# Substitutions in a nanobody against a Campylobacter lanienae integrase

The nanobody covered a patch of short helices, strands and loops on a tyrosine-type recombinase/integrase from Campylobacter lanienae. The surface was rich in acidic side chains, with a tryptophan, a histidine and several aliphatic residues among them. Every structure and outcome described here was computed, not measured.

Target sequence: MDNKLDLSTKRAIYLQILCVNRPINTASAKWSDIDLENKIWTIPANQMKTKSAHEITLSSYAFKILKEQHMFKIIDSPFVFPALNANGHLHRDTISKAIRNLGG

Starting nanobody: QVQLQESGGGLVQPGGSLRLSCAASGSTDGLIRMGWYRQTPGNQRELVATINRYGIARYADSLKGRFTISRENAENTVYLQMNSLKPEDTAIYYCKYKLAGLITPFVDYWGQGTQVTVSS

Numbering runs sequentially along each chain and follows no antibody scheme. Each round made substitutions in the nanobody and compared the result with the parent, the best design up to then.

## Round 1: Ile56 to Leu, Arg58 to Tyr, Lys98 to Glu

The predicted effect was strongly negative, and the variant had no reliable binding position. In the parent's CDR2, Ile56 lay against target Ala53 and Glu55, and Arg58 formed a salt bridge with that glutamate. Lys98 in CDR3 paired with target Glu37. Removing both positive charges and adding an acid near Glu37 probably suited this surface poorly.

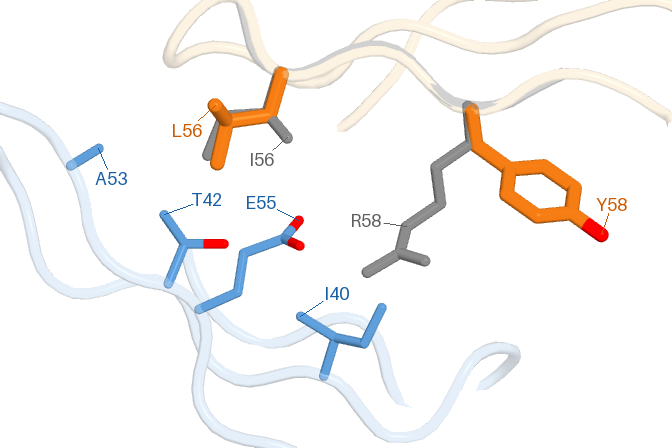
Ile56 to Leu and Arg58 to Tyr, laid onto the parent's pose near target Ala53 and Glu55, with old side chains gray, new ones orange and target residues blue. Only one of the repeated predictions is pictured each time, with dashes for its possible hydrogen bonds; the text goes by what most predictions agree on, which may be fewer bonds.

## Round 2: Ile56 to Val, Arg58 to Phe, Pro105 to Gly

This variant came out far behind in the prediction, again without a dependable pose. Phenylalanine could offer target Glu55 neither charge nor a hydrogen bond, and valine shortened the neighboring side chain. Glycine removed the CDR3 ring that had rested on target Leu36 and may have loosened the loop. Any of these could have contributed.

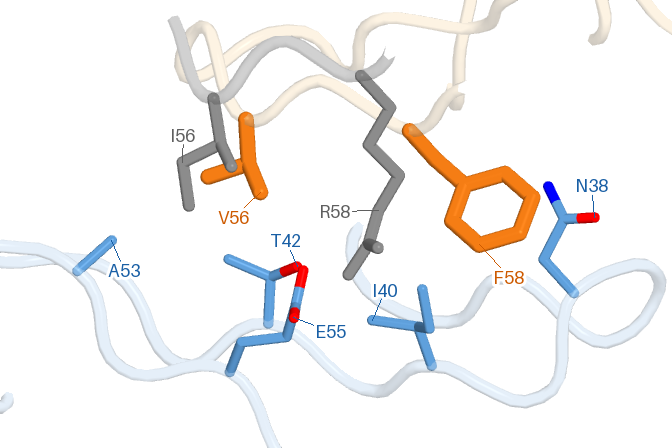
Ile56 to Val and Arg58 to Phe near target Ala53 and Glu55.

## Round 3: Arg58 to His

With histidine, the nanobody was predicted to bind better, and it became the parent. A hydrogen bond to target Glu55 replaced the salt bridge. Meanwhile, Arg33 in CDR1 switched from target Glu37 to Glu55, Lys98 settled against target Asp35, and the binder's Asp108 came close to the like-charged Glu37. The shorter histidine may have made room for Arg33 while still satisfying Glu55.

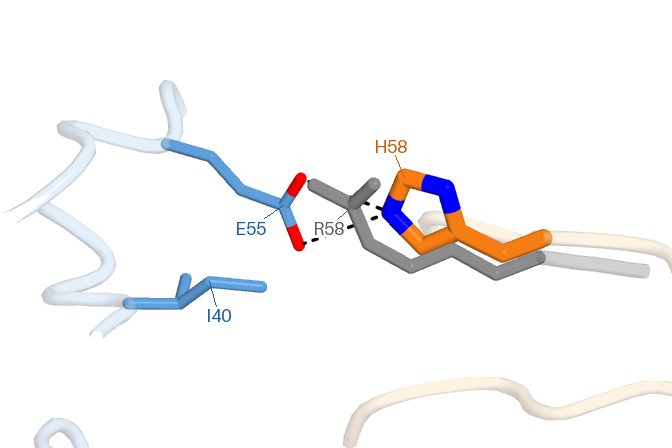
Arg58 to His beside target Ile40 and Glu55.

## Round 4: Arg53 to Lys, Lys98 to Leu, Phe106 to Ile

Together these were predicted to stabilize the complex, and all three were carried forward. Arg53 in CDR2 had only grazed target Ser32 and Asp33, whereas lysine hydrogen-bonded to the serine's side chain and backbone and formed a salt bridge with the aspartate.

In CDR3, Leu98 lay against target Glu37, and the binder's Lys96 took over the salt bridge. Ile106 kept the phenylalanine's contact with that glutamate, and Ile32 in CDR1 gained packing on target Ile34. The new lysine contacts offered a plausible explanation, but no substitution was tested alone.

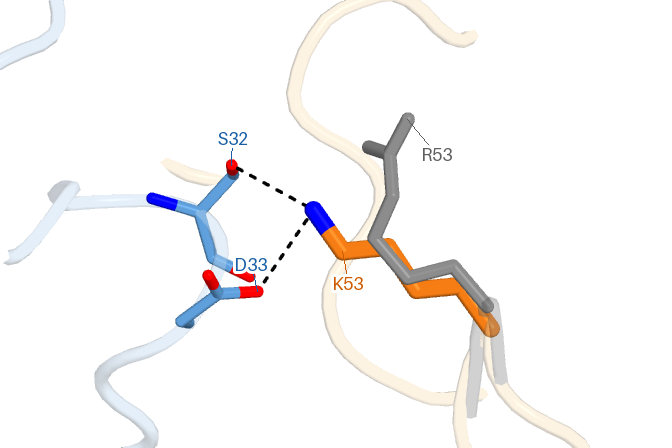
Arg53 to Lys beside target Ser32 and Asp33.

## Round 5: Asn52 to Lys, Lys96 to Ser, Ile106 to Val

The variant was predicted to bind much worse and found no convincing placement. Asn52 in CDR2 had hydrogen-bonded to target Glu55, and lysine may have been too long for that spot despite its complementary charge. Serine also gave up the salt bridge from Lys96 to target Glu37, while valine offered that glutamate less surface to lie against.

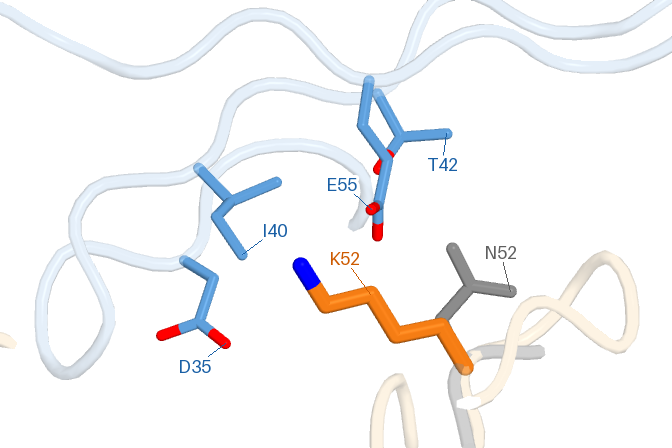
Asn52 to Lys, laid onto the parent's pose near target Thr42 and Glu55.

## Round 6: Ile106 to Pro

This single substitution had a large negative predicted effect. Isoleucine had packed against target Glu37, but proline only brushed target His70. Pro105 lost target Leu36, Ile32 lost target Ile34, and Lys53 lost its bond to the backbone of target Ser32. A new backbone hydrogen bond from Leu102 to target Lys73 did not compensate. Consecutive prolines probably reshaped CDR3 and disturbed the wider interface.

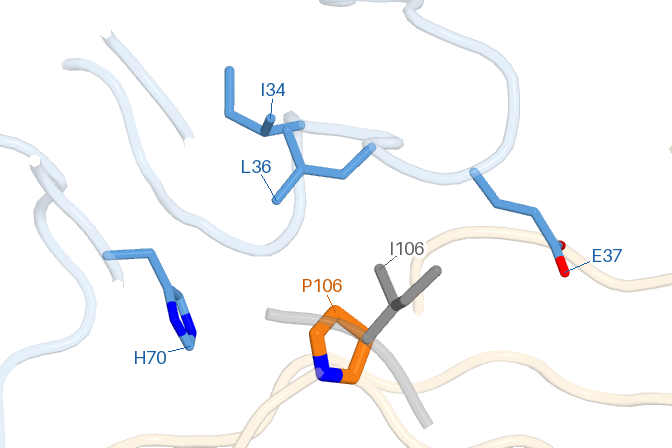
Ile106 to Pro among target Ile34, Leu36, Glu37 and His70.

## Round 7: Thr104 to Ser

The prediction was essentially unchanged, and the parent stayed. Both residues made only glancing contact with target His70, so the threonine's methyl group appeared to contribute little at this CDR3 position.

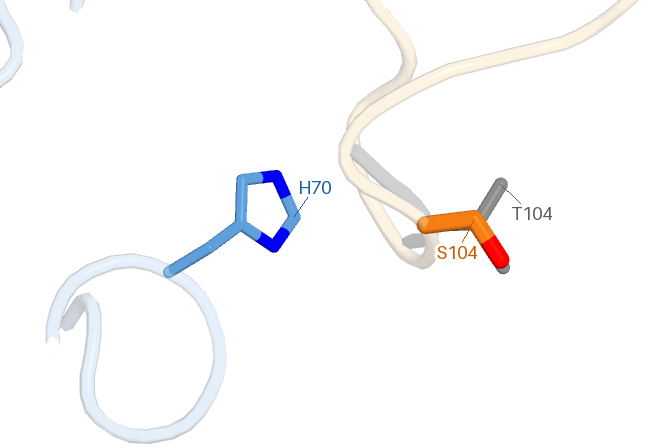
Thr104 to Ser near target His70.

## Round 8: Leu98 to Val, Pro105 to Asn, Ile106 to Leu

These substitutions were predicted to destabilize the complex. Val98 lost steady contact with the target, although Asn105 still met target Leu36 and His70, and Leu106 still met Glu37. Farther away, Arg33 swung from target Glu55 back to Glu37, Ile32 left target Ile34, and Lys53 lost its backbone bond to target Ser32. The CDR3 changes seemed to have spread to the other loops.

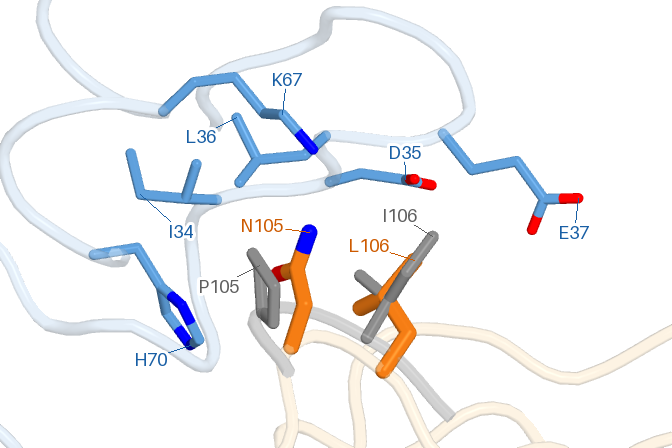
Pro105 to Asn and Ile106 to Leu near target Leu36, Glu37 and His70.

## Round 9: Asn52 to Lys, Leu98 to Val, Ala100 to Gly

The prediction put this combination far behind, with no trustworthy pose. Glycine removed the CDR3 methyl group that had touched target Trp31, valine shortened the side chain facing target Glu37, and lysine again replaced the asparagine bonded to target Glu55. Both variants carrying Lys52 lost their pose, which cast suspicion on it without isolating it.

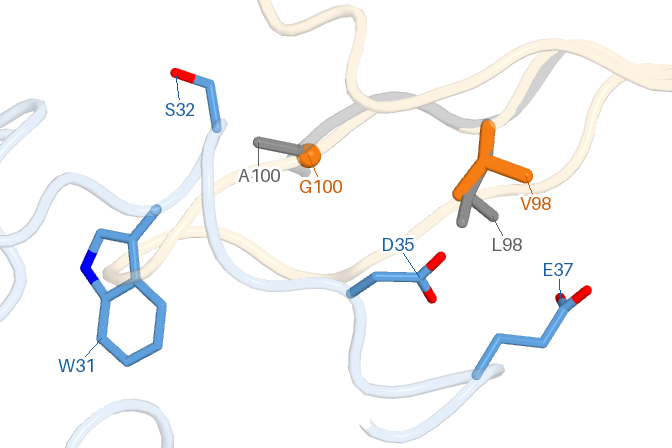
Ala100 to Gly and Leu98 to Val, laid onto the parent's pose near target Trp31 and Glu37.

## Round 10: Leu102 to Gly

The predicted effect was neutral, so the parent was retained. Leucine had rested on target Asp76, while glycine merely skimmed target His70 and Lys73. A hydrophobic side chain against that carboxylate was apparently worth little.

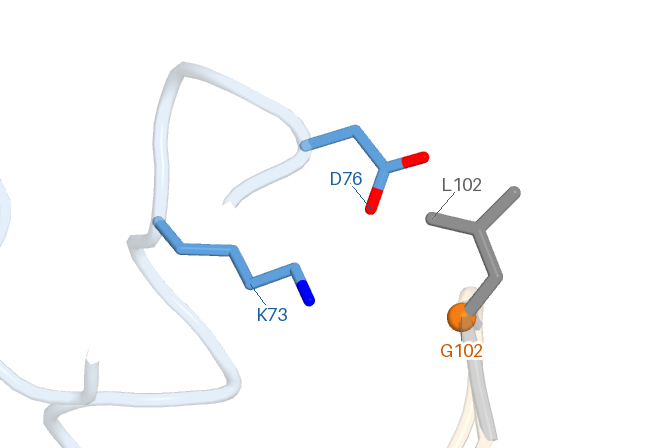
Leu102 to Gly near target Lys73 and Asp76.

## Round 11: Leu98 to Tyr, Leu102 to Ile, Thr104 to Asn

Here the nanobody was predicted to bind worse. Tyr98 made only slight contact with target Glu37, while Ile102 stayed on target Asp76 and Asn104 remained marginal at target His70. Arg33, Ile32 and Lys53 shifted just as in round 8. Since positions 102 and 104 had tolerated other changes, the bulky tyrosine was the likeliest cause, though an unproven one.

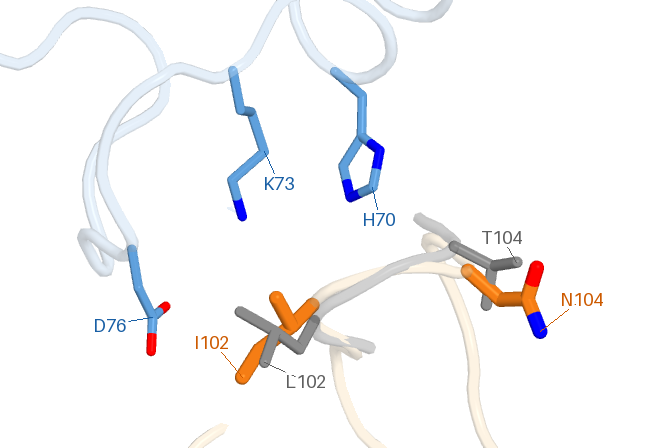
Leu102 to Ile and Thr104 to Asn near target His70, Lys73 and Asp76.

## Round 12: Arg33 to Ile, Pro105 to Tyr, Asp108 to Asn

A severe destabilization was predicted, leaving the pose uncertain. Isoleucine could not replace the arginine's salt bridges to target Asp35 and Glu55, and tyrosine may have crowded the proline's place against target Leu36 and His70. Any benefit from removing the acid near target Glu37 was hidden.

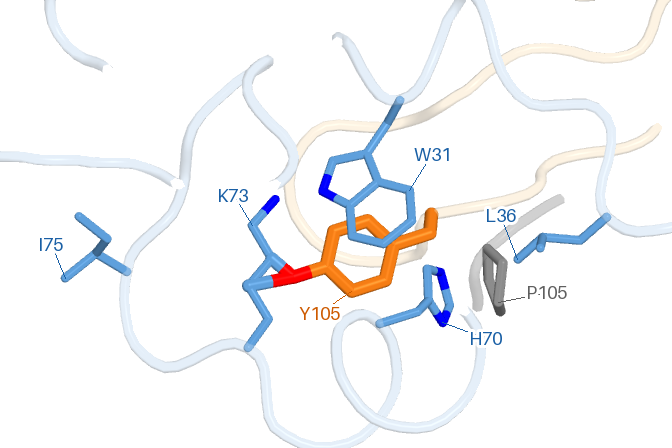
Pro105 to Tyr near target Trp31, Leu36 and His70.

## Round 13: Arg33 to Lys, Leu102 to Ser, Thr104 to Ser

This set came out ahead in the prediction and became the parent. Arginine had bridged target Asp35 and Glu55; lysine lay against Asp35 and bridged it and Glu37. Ser102 exchanged the leucine's contact with target Asp76 for a backbone hydrogen bond to target Lys73, and Ser104 stayed peripheral at target His70.

Asn52 gained a hydrogen bond to target Thr42, while Lys53 lost its bond to the target Ser32 backbone and Leu98 eased off Glu37. Ser104 had been neutral alone, which pointed toward Lys33, Ser102 or the combination.

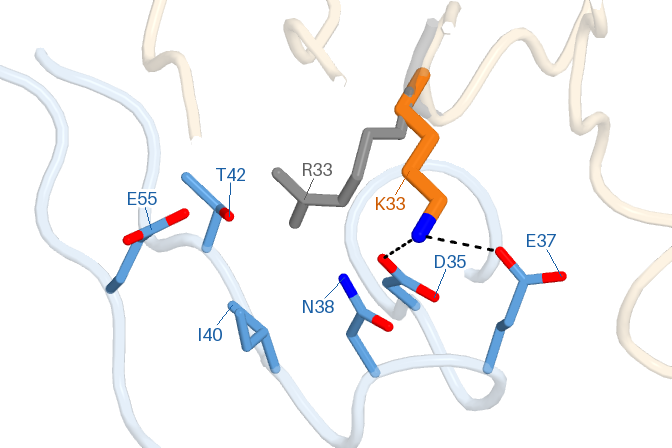
Arg33 to Lys among target Asp35, Glu37 and Glu55.

## Round 14: Ile103 to Tyr

Predicted binding hardly moved, and Ile103 was kept. Like isoleucine, tyrosine scarcely reached target His70, suggesting that this CDR3 side chain lay largely outside the interface.

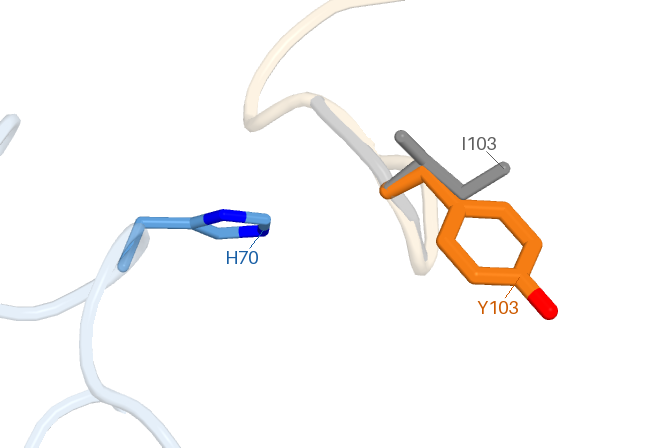
Ile103 to Tyr near target His70.

## Round 15: Ser104 to Thr

The reversion came out level in the prediction, and serine stayed. Threonine turned a faint contact with target His70 into a backbone hydrogen bond. The contacts did not explain why that brought no gain, but the result agreed with round 7.

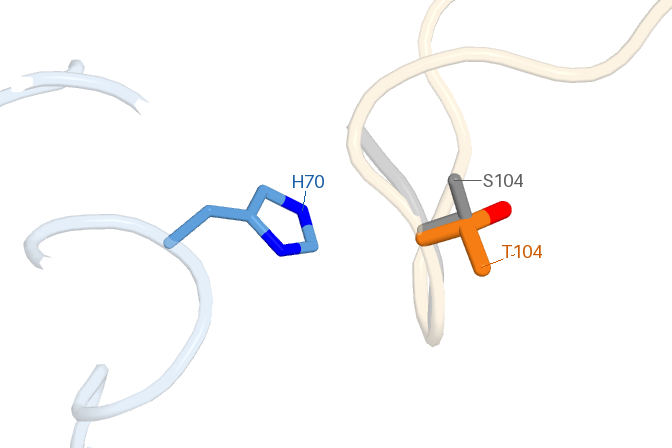
Ser104 to Thr near target His70.

## Round 16: Gly30 to Asp, Ile56 to Val, Leu98 to Ile

The predicted effect was negative, so the parent stood. Val56 kept target Glu55 but lost the isoleucine's packing on target Ala53. Asp30 in CDR1, like glycine, only grazed target Ser32, and Ile98 stayed marginal at target Glu37. Ala100 gained contact with target Ser32. The lost packing, or an extra acid near an acidic surface, may have been responsible.

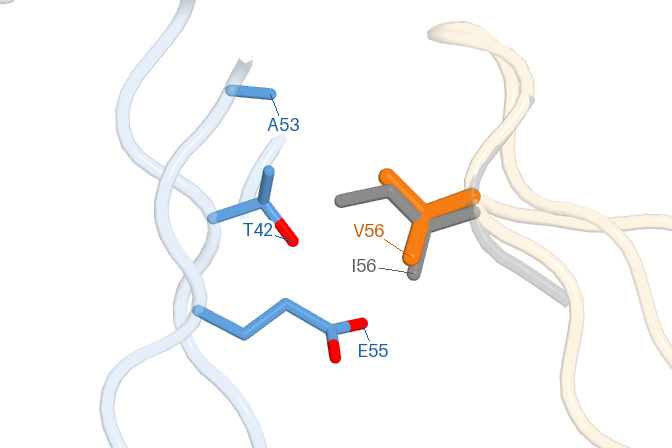
Ile56 to Val beside target Thr42, Ala53 and Glu55.

## The final design

The best design was that of round 13, carrying Lys33, Lys53, His58, Leu98, Ser102, Ser104 and Ile106. It was predicted to bind much better than the starting nanobody, with a confidently modelled interface.

Final nanobody: QVQLQESGGGLVQPGGSLRLSCAASGSTDGLIKMGWYRQTPGNQRELVATINKYGIAHYADSLKGRFTISRENAENTVYLQMNSLKPEDTAIYYCKYLLAGSISPIVDYWGQGTQVTVSS

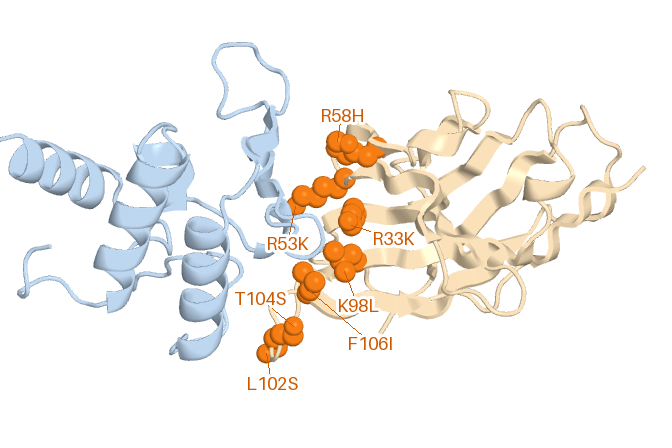
The whole final complex, with the target pale blue, the binder pale orange and side chains that differ from the start as orange spheres.

## What this target wants from a binder

The predictions favored well-placed lysines facing the acidic patch: binder Lys33 at target Asp35 and Glu37, Lys53 at target Asp33, and Lys96 at Glu37. On the target's strands they favored compact hydrogen-bonding residues, with His58 at Glu55 and Asn52 at Thr42.

Packing came from binder Ile32 on target Ser32, Ile34 and Asp35, Ile56 on Ala53 and Glu55, Ala100 on Trp31, and Pro105 and Ile106 around Leu36. Tyr54, never varied, hydrogen-bonded to target Asp33 and lay against Thr42, Pro44 and Ala53. The CDR3 backbone reached target His70 and Lys73, while side chains at 102 to 104 tolerated change.

The clearest thing to avoid was proline at 106. The predictions also disfavored lysine at 52, phenylalanine or tyrosine at 58, loss of the positive charge at 33 or 96, and replacement of Ile56, Leu98 or Pro105, though those substitutions were only ever tried alongside others.